# A nanobody against a Shewanella RelE/ParE family toxin

The starting design is a 113-residue nanobody that lies across the helices and a short strand of its target, a type II toxin-antitoxin system RelE/ParE family toxin from Shewanella. All structures and binding changes here are computed predictions, not measurements.

Target: MIDLNTVISDVAIWTLEDIESFYTPYIGADRAADLTESLLRDTVSAIEEDPERYRFSARLADKGVRLRERITPDGQFTAIYDFDGETIEVLLFMSTKQDIESLLHRYMIVK

Starting design, numbered sequentially: DVQLQASGGGSVQAGGSLRLSCVASQNISDFFMIGWYRQVPGSQRERVALIVKKQIKYAGSVEGRFTISRDNAKNSIYLQMNNLKPEDSAVYYCRATRRRAYWGQGTQVTVSS

Modelled complex:
């Protein structure tokens, strides 16, 4: 069994906080916090189970970026991550309806 | 259900130090995330410090001045705040997660010029 190292980037934390802030006025702070905590925990668990299960993002591939994406089972959120064979790096979270290219440029992940 | 009790706030002059404590009603060794957040009136809570996957994340405004720690034997989470500035004045909340997020009641920190 390969020992995996999972790194959660600062940007991933920032994007989770953005999601939580967006939902807080609608569902309350407690439920918004539950949402983002579950999103992070479930994402890390799923990726650690099989880091190569999820495909590279086609939209990012069109821009010359090879990053993997995991869409939540309910289709509401996407996690972007990289895996180099040893280390998983969780890079950001977004609502599935958000413009992924704009988020990556905003947080300086791509140019 | 997990209850979190925050304490250690108070008034201090700029440059001073405070240590915040948060005691959990249950064992915290298996919590996925633990952290400290702060809120000023009219704003949402913002992250100050976080422990997740053995990583520690600080807000840029406090890095180098604040230290988060935990003592699993005492079911406690701490925030050591050094070189305090007036902009650090806020209500500070501890937050911990297992299957859901739990929040403490908050403790007021007031830093005067």
């Amino acid at each position: 069994m390969i020992d995996l190292n999972t790194v959660i980037s600062d940007v991933a934390i920032w994007t989770l906080e953005d999601i939580e802030s967006f939902y807080t006025p609608y569902i309350g702070a407690d439920r918004a916090a539950d949402l983002t905590e579950s999103l992070l925990r479930d994402t890390v668990s799923a990726i650690e189970e099989d880091p190569e299960r999820y495909r590279f993002s086609a939209r990012l591939a069109d821009k010359g970026v090879r990053l993997r994406e995991r869409i939540t089972p309910d289709g509401q959120f996407t996690a972007i991550y990289d895996f180099d064979g040893e280390t998983i790096e969780v890079l950001l979270f977004m609502s599935t309806k958000q413009d992924i290219e704009s988020l990556l440029h905003r947080y300086m992940i791509v140019k | 259900d997990v209850q979190l009790q925050a304490s250690g706030g108070g008034s201090v002059q700029a440059g001073g130090s405070l240590r915040l404590s948060c005691v959990a009603s249950q064992n915290i060794s298996d919590f996925f995330m633990i952290g400290w957040y702060r809120q000023v009136p009219g704003s949402q809570r913002e992250r100050v410090a976080l422990i997740v996957k053995k990583q520690i994340k600080y807000a840029g405004s406090v890095e180098g001045r604040f230290t988060i720690s935990r003592d699993n034997a005492k079911n406690s989470i701490y925030l050591q705040m050094n070189n305090l500035k007036p902009e650090d004045s806020a209500v500070y909340y501890c937050r911990a997660t297992r299957r859901r997020a739990y929040w403490g009641q908050g403790t007021q920190v007031t830093v005067s010029s």

CDR2 follows the target's strand, where binder Q55 and K57 hydrogen-bond to the backbone and V52 and K53 rest against target I8. CDR1 and CDR3 meet the helical face around target E37 and R41. From the framework, Q44 reaches target S21 and R47 pairs with target E17.

Each variant is built on the running best and compared with it. Mutations always refer to the binder.

## The helical face and the neighbouring strand

With F32G and A101M applied, binding is presumably much reduced. In CDR1, F32 had covered target L40 and R41, while A101 in CDR3 sat against target A33. The variant has no reliable pose, so losing the ring and crowding the alanine's site are both possible causes.

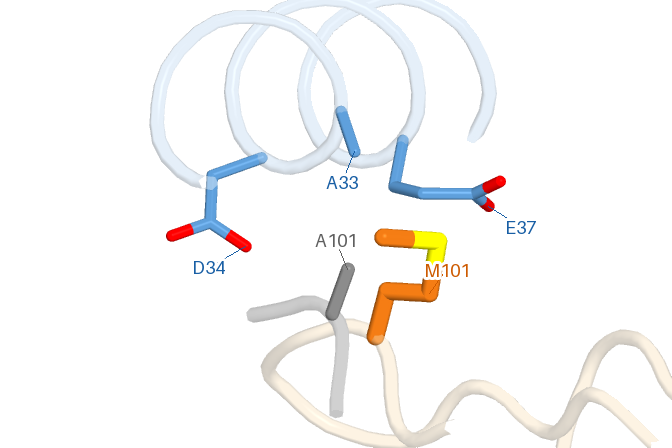
A101M near target A33, D34 and E37, with the old side chain gray, the new one orange and target residues blue. Only one of the repeated predictions is pictured each time, with dashes for its possible hydrogen bonds; only those that persist from model to model count as bonds in the text.

The pair K57H and R98D earns a flag for a possible affinity gain. H57 keeps the hydrogen bond to the backbone of target I8, trades a salt bridge with target D10 for a hydrogen bond, and adds packing against target I13. D98 retains the backbone bond to target R41 and may ease repulsion there. Either could be responsible, and both enter the running best.

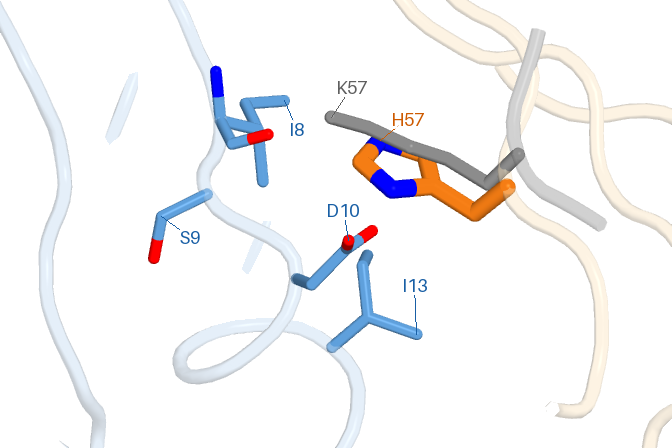
K57H beside target I8, S9, D10 and I13.

## CDR2 and the strand around target I8

Q55T with R100Q is expected to leave binding about as it is. The shorter T55 keeps the hydrogen bond to target I8 but loses the one to T6, and CDR3 position 100 gives up only a faint contact with target D34. New salt bridges from binder R47 and R95 may offset the loss of Q44's contacts. The running best stands.

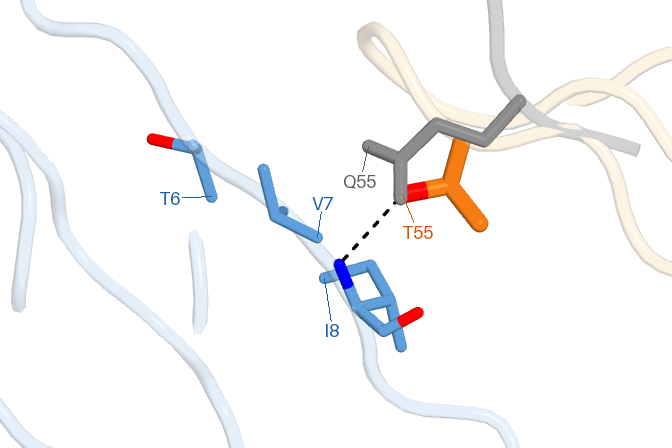
Q55T along target T6, V7 and I8.

The affinity of the F32Q, V52A variant probably sinks far below the running best. Both mutations remove hydrophobic surface, the first from target L40 and R41 and the second from target I8. No dependable pose emerges, which suggests that nonpolar packing matters at one or both sites.

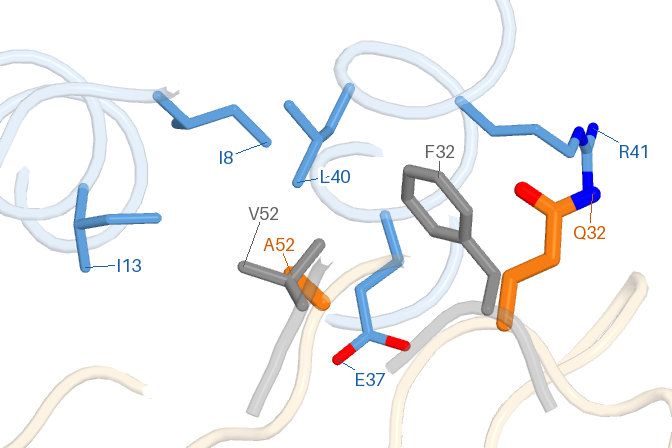
F32Q and V52A among target I8, I13, E37, L40 and R41.

For the H57N, A101Y variant, predicted binding is diminished. N57 still hydrogen-bonds to target D10 but loses the I8 backbone and the packing on I13. Y101 leans on target D34, without alanine's backbone bond to it or its contact with A33. Both sites give up interactions, so the cost cannot be assigned to one.

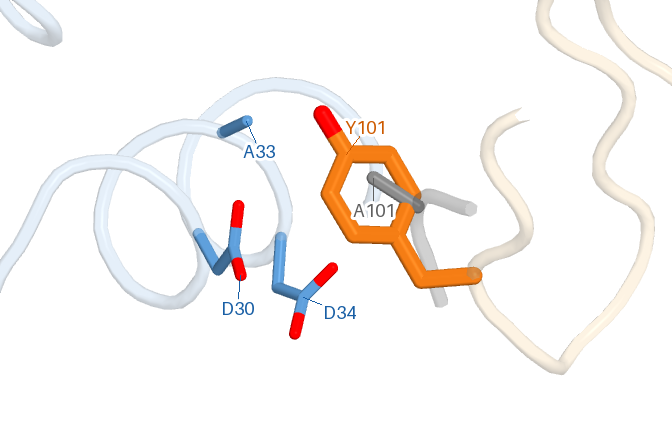
A101Y beside target D30, A33 and D34.

Q55W, within CDR2, strongly disfavors binding in the model. Glutamine had hydrogen-bonded to the backbone of target T6 and I8 while lying against V7. Tryptophan alone is enough to leave the pose uncertain, probably because a large, rigid ring fits poorly along the strand.

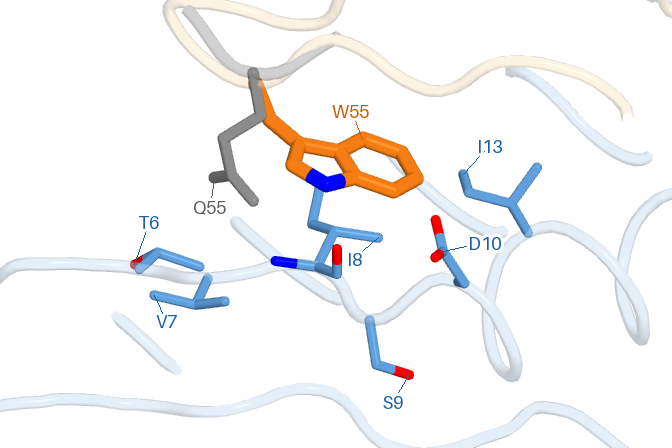
Q55W, laid onto the earlier design's pose, near target T6 to D10 and I13.

With K53R and D98S applied, binding is presumably reduced. R53 preserves the salt bridge to target E48 but loses the packing that lysine's carbon chain made against target I8 and V44, so keeping the charge may not be enough. S98 holds the backbone bond to target R41 but removes a negative charge near it.

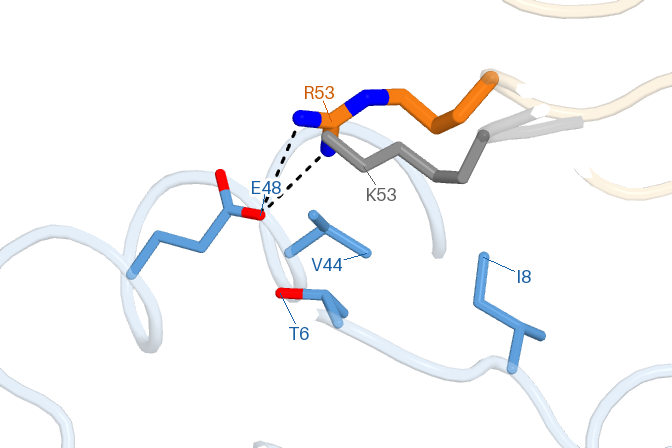
K53R among target T6, I8, V44 and E48.

K53V with R100D raises a flag for a possible large affinity loss. V53 only grazes target T6 and I8, losing both the V44 contact and the E48 salt bridge, probably for lack of reach. D100 makes no lasting contact and may be unwelcome near the acidic target D34. The starting design with K57H and R98D remains the running best.

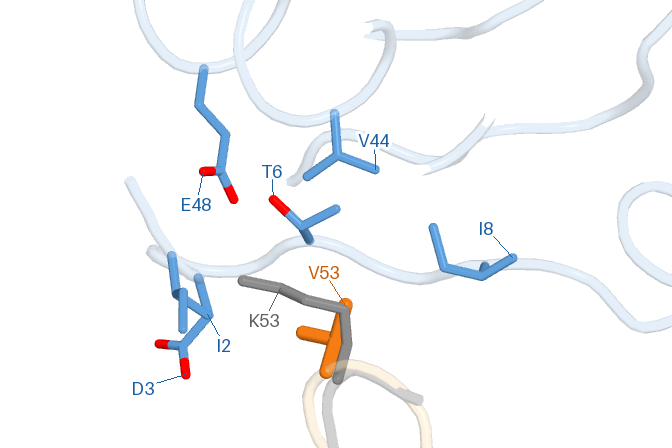
K53V with target I8, V44, E48 and nearby residues.

## CDR3 along the target helix

R99P is expected to leave binding as it is. Arginine had only brushed target S38 and R41, and proline still brushes R41. Binder D98 loses its backbone bond to R41 and R95 loses a salt bridge to target E20, apparently at little net cost. The mutation is not kept.

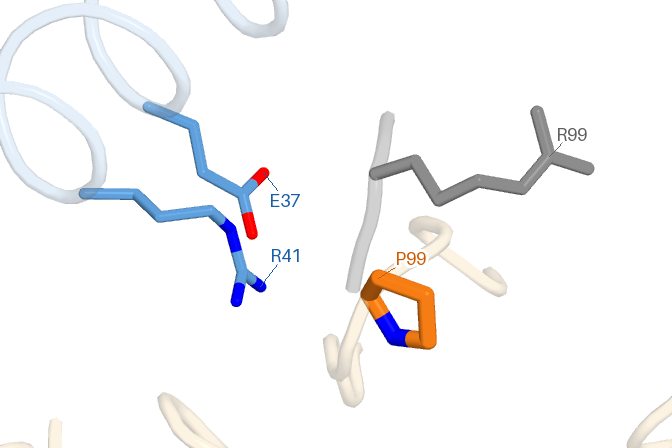
R99P near target E37 and R41.

The affinity of the T97S, R100S variant probably rises above the running best. T97 was only packing against target E37, whereas S97 hydrogen-bonds to it, a good match of hydroxyl and carboxylate. S100 has no stable contact, and binder R95 shifts a salt bridge from target E20 to D34. The shares cannot be separated, and both mutations are carried forward.

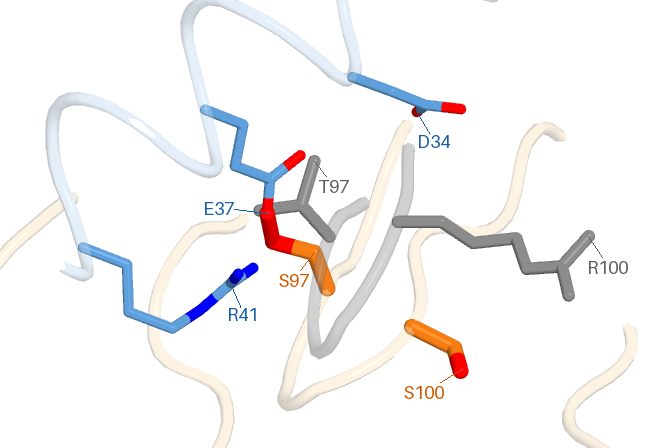
T97S and R100S near target D34, E37 and R41.

For the K54S, S97T variant, predicted binding is diminished. Position 54 in CDR2 has no persistent contact with either side chain, and T97 both hydrogen-bonds to and packs against target E37. The contacts do not explain the loss.

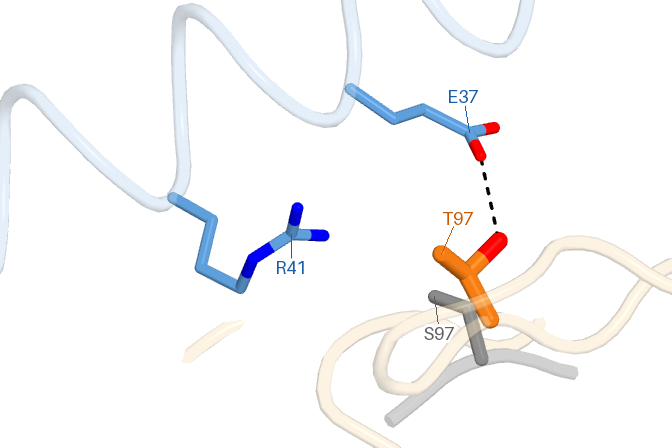
S97T beside target E37 and R41.

## The patch around target I8 and the acidic surface

V52I, within CDR2, disfavors binding in the model. Isoleucine keeps the contact with target I8 and also reaches L40, but binder K53 loses its own packing on I8. One extra carbon seems to disturb a close fit, so an added hydrophobic contact need not help.

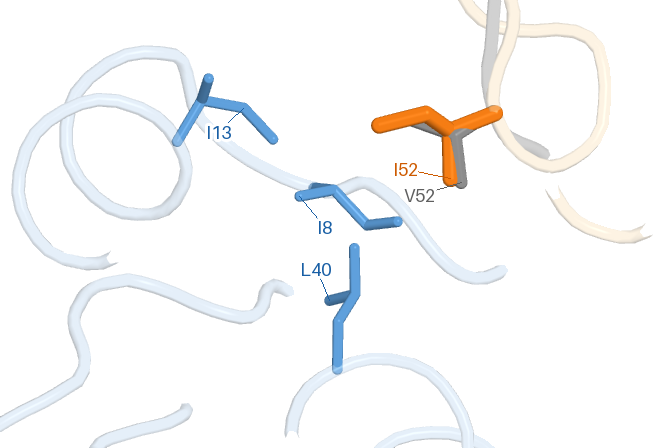
V52I among target I8, I13 and L40.

With Q55K and R99K applied, binding is presumably reduced. K55 gains a salt bridge with target D10 but abandons both hydrogen bonds to the strand's backbone, and binder Q44 loses target S21. K99, like the arginine before it, hardly meets target R41. The new charge pair may be a poor substitute for the strand bonds.

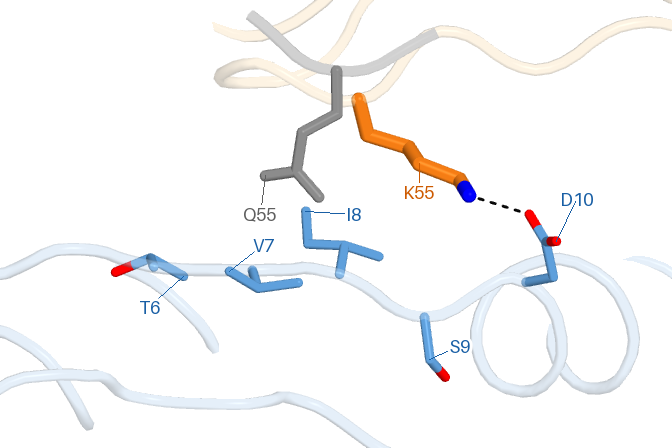
Q55K along target T6 to D10.

V52G with R95Y carries a flag for a possible affinity loss. Glycine gives up the packing on target I8, and tyrosine gives up CDR3's salt bridges to target D34 and E37. The binder adopts a different pose, with Y95 against target D10 and I13, suggesting that one or both original residues help to position it.

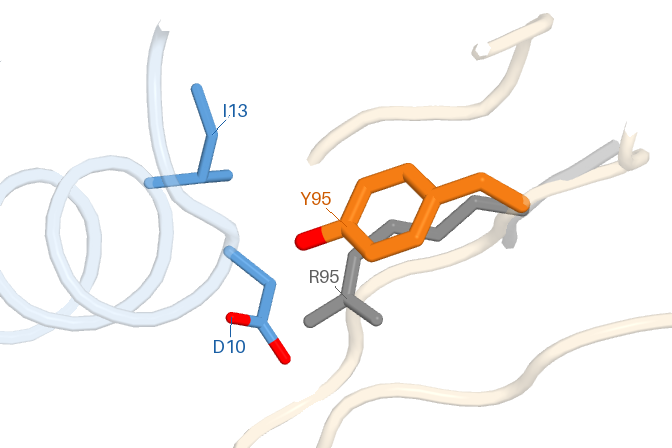
R95Y near target D10 and I13, with the old binder laid onto the new pose.

K53F with R95H is expected to leave binding about as it is. F53 loses the salt bridge to target E48 but covers target I8, L40 and V44, so nonpolar packing may stand in for charge here. H95 replaces two salt bridges with a hydrogen bond and packing on target E37. A gain could be masking a loss, and neither mutation is kept.

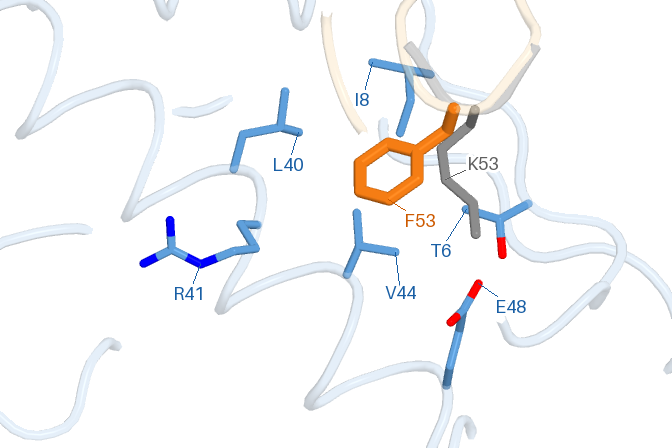
K53F with target I8, L40, V44, E48 and nearby residues.

The affinity of the L50I, R95G variant probably sinks far below the running best. Position 50 in CDR2 only skims target I13 either way, whereas G95 loses the salt bridges to target D34 and E37 with no replacement. Glycine is the likelier cause, although it is not tested alone.

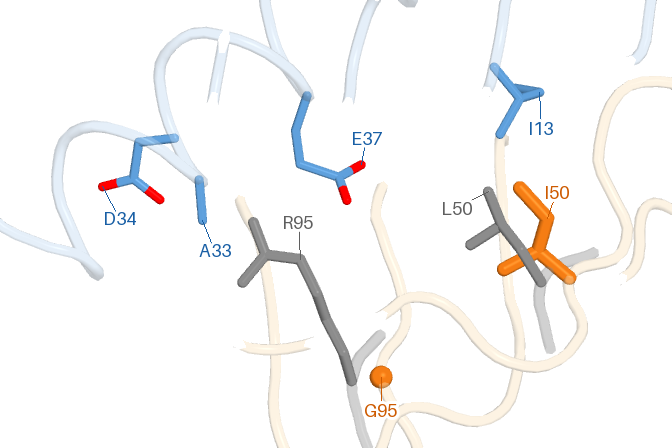
R95G and L50I near target I13, A33, D34 and E37.

## CDR1 and CDR3 around target E37 and R41

For the M33Q, D98T variant, predicted binding is diminished. Q33 keeps methionine's packing on target E37 and adds a hydrogen bond, though burying an amide costs it contact with water. T98 keeps the backbone bond to target R41, while binder R95 loses target D34. As with D98S, the loss accompanies removal of the negative charge, but a second mutation clouds the inference.

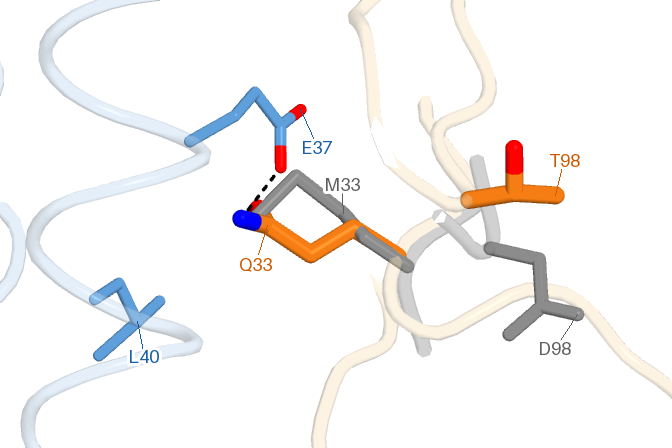
M33Q and D98T with target E37 and L40.

S100P, within CDR3, favors binding in the model. Proline itself only brushes target D34 and E37, where serine had no steady contact. Around it, binder D98 trades its backbone bond to target R41 for a salt bridge, F32 gains packing on target E37, and R45 bonds to the backbone of target A29, although R95 loses target D34. Proline restricts the backbone and may hold the loop in a useful shape. The mutation is kept.

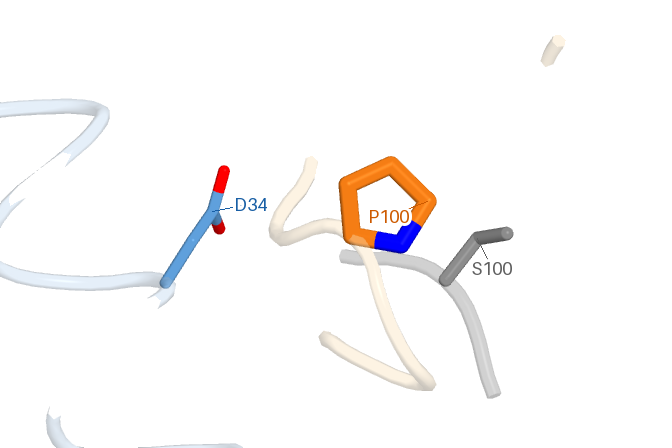
S100P beside target D34.

## What this target wants from a binder

The best design overall carries K57H, T97S, R98D and R100P relative to the start. It is predicted to bind far better, and its modelled interface is confident.

Final design: DVQLQASGGGSVQAGGSLRLSCVASQNISDFFMIGWYRQVPGSQRERVALIVKKQIHYAGSVEGRFTISRDNAKNSIYLQMNNLKPEDSAVYYCRASDRPAYWGQGTQVTVSS

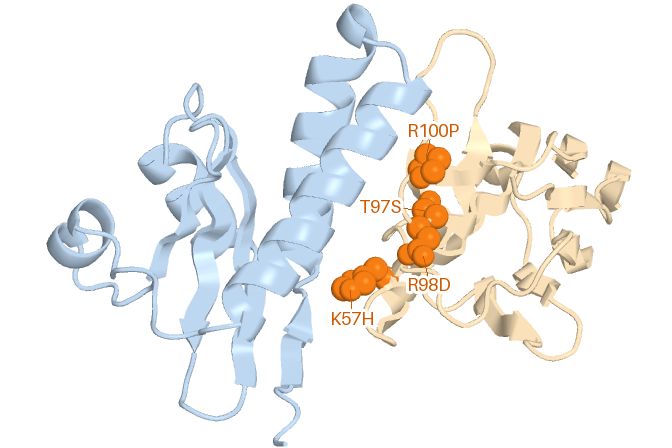
The final complex, with the target pale blue, the binder pale orange and side chains that differ from the start as orange spheres.

Along the target's strand, the predictions favor a closely fitted CDR2. That means valine at binder position 52 against target I8, glutamine at 55 bonding to the backbone, and histidine at 57 meeting target I8, D10 and I13. Position 53 appears to need a side chain that packs on target I8 and V44, as lysine and phenylalanine do.

On the helical face, they favor phenylalanine at binder position 32 over target L40 and R41, with methionine at 33. Target E37 is best served by polar partners at 95 and 97, here arginine and serine. Aspartate at 98 complements target R41, proline at 100 probably shapes the loop, and a small alanine suits 101. Framework Q44, R45 and R47 complete the interface at target S21, D30 and E17.

The predictions argue most directly against tryptophan at 55 and isoleucine at 52. Paired mutations also caution against replacing F32 with glycine or glutamine, shrinking 52 or 53, enlarging 101, removing the charge at 98, or leaving 95 without a bond to target E37.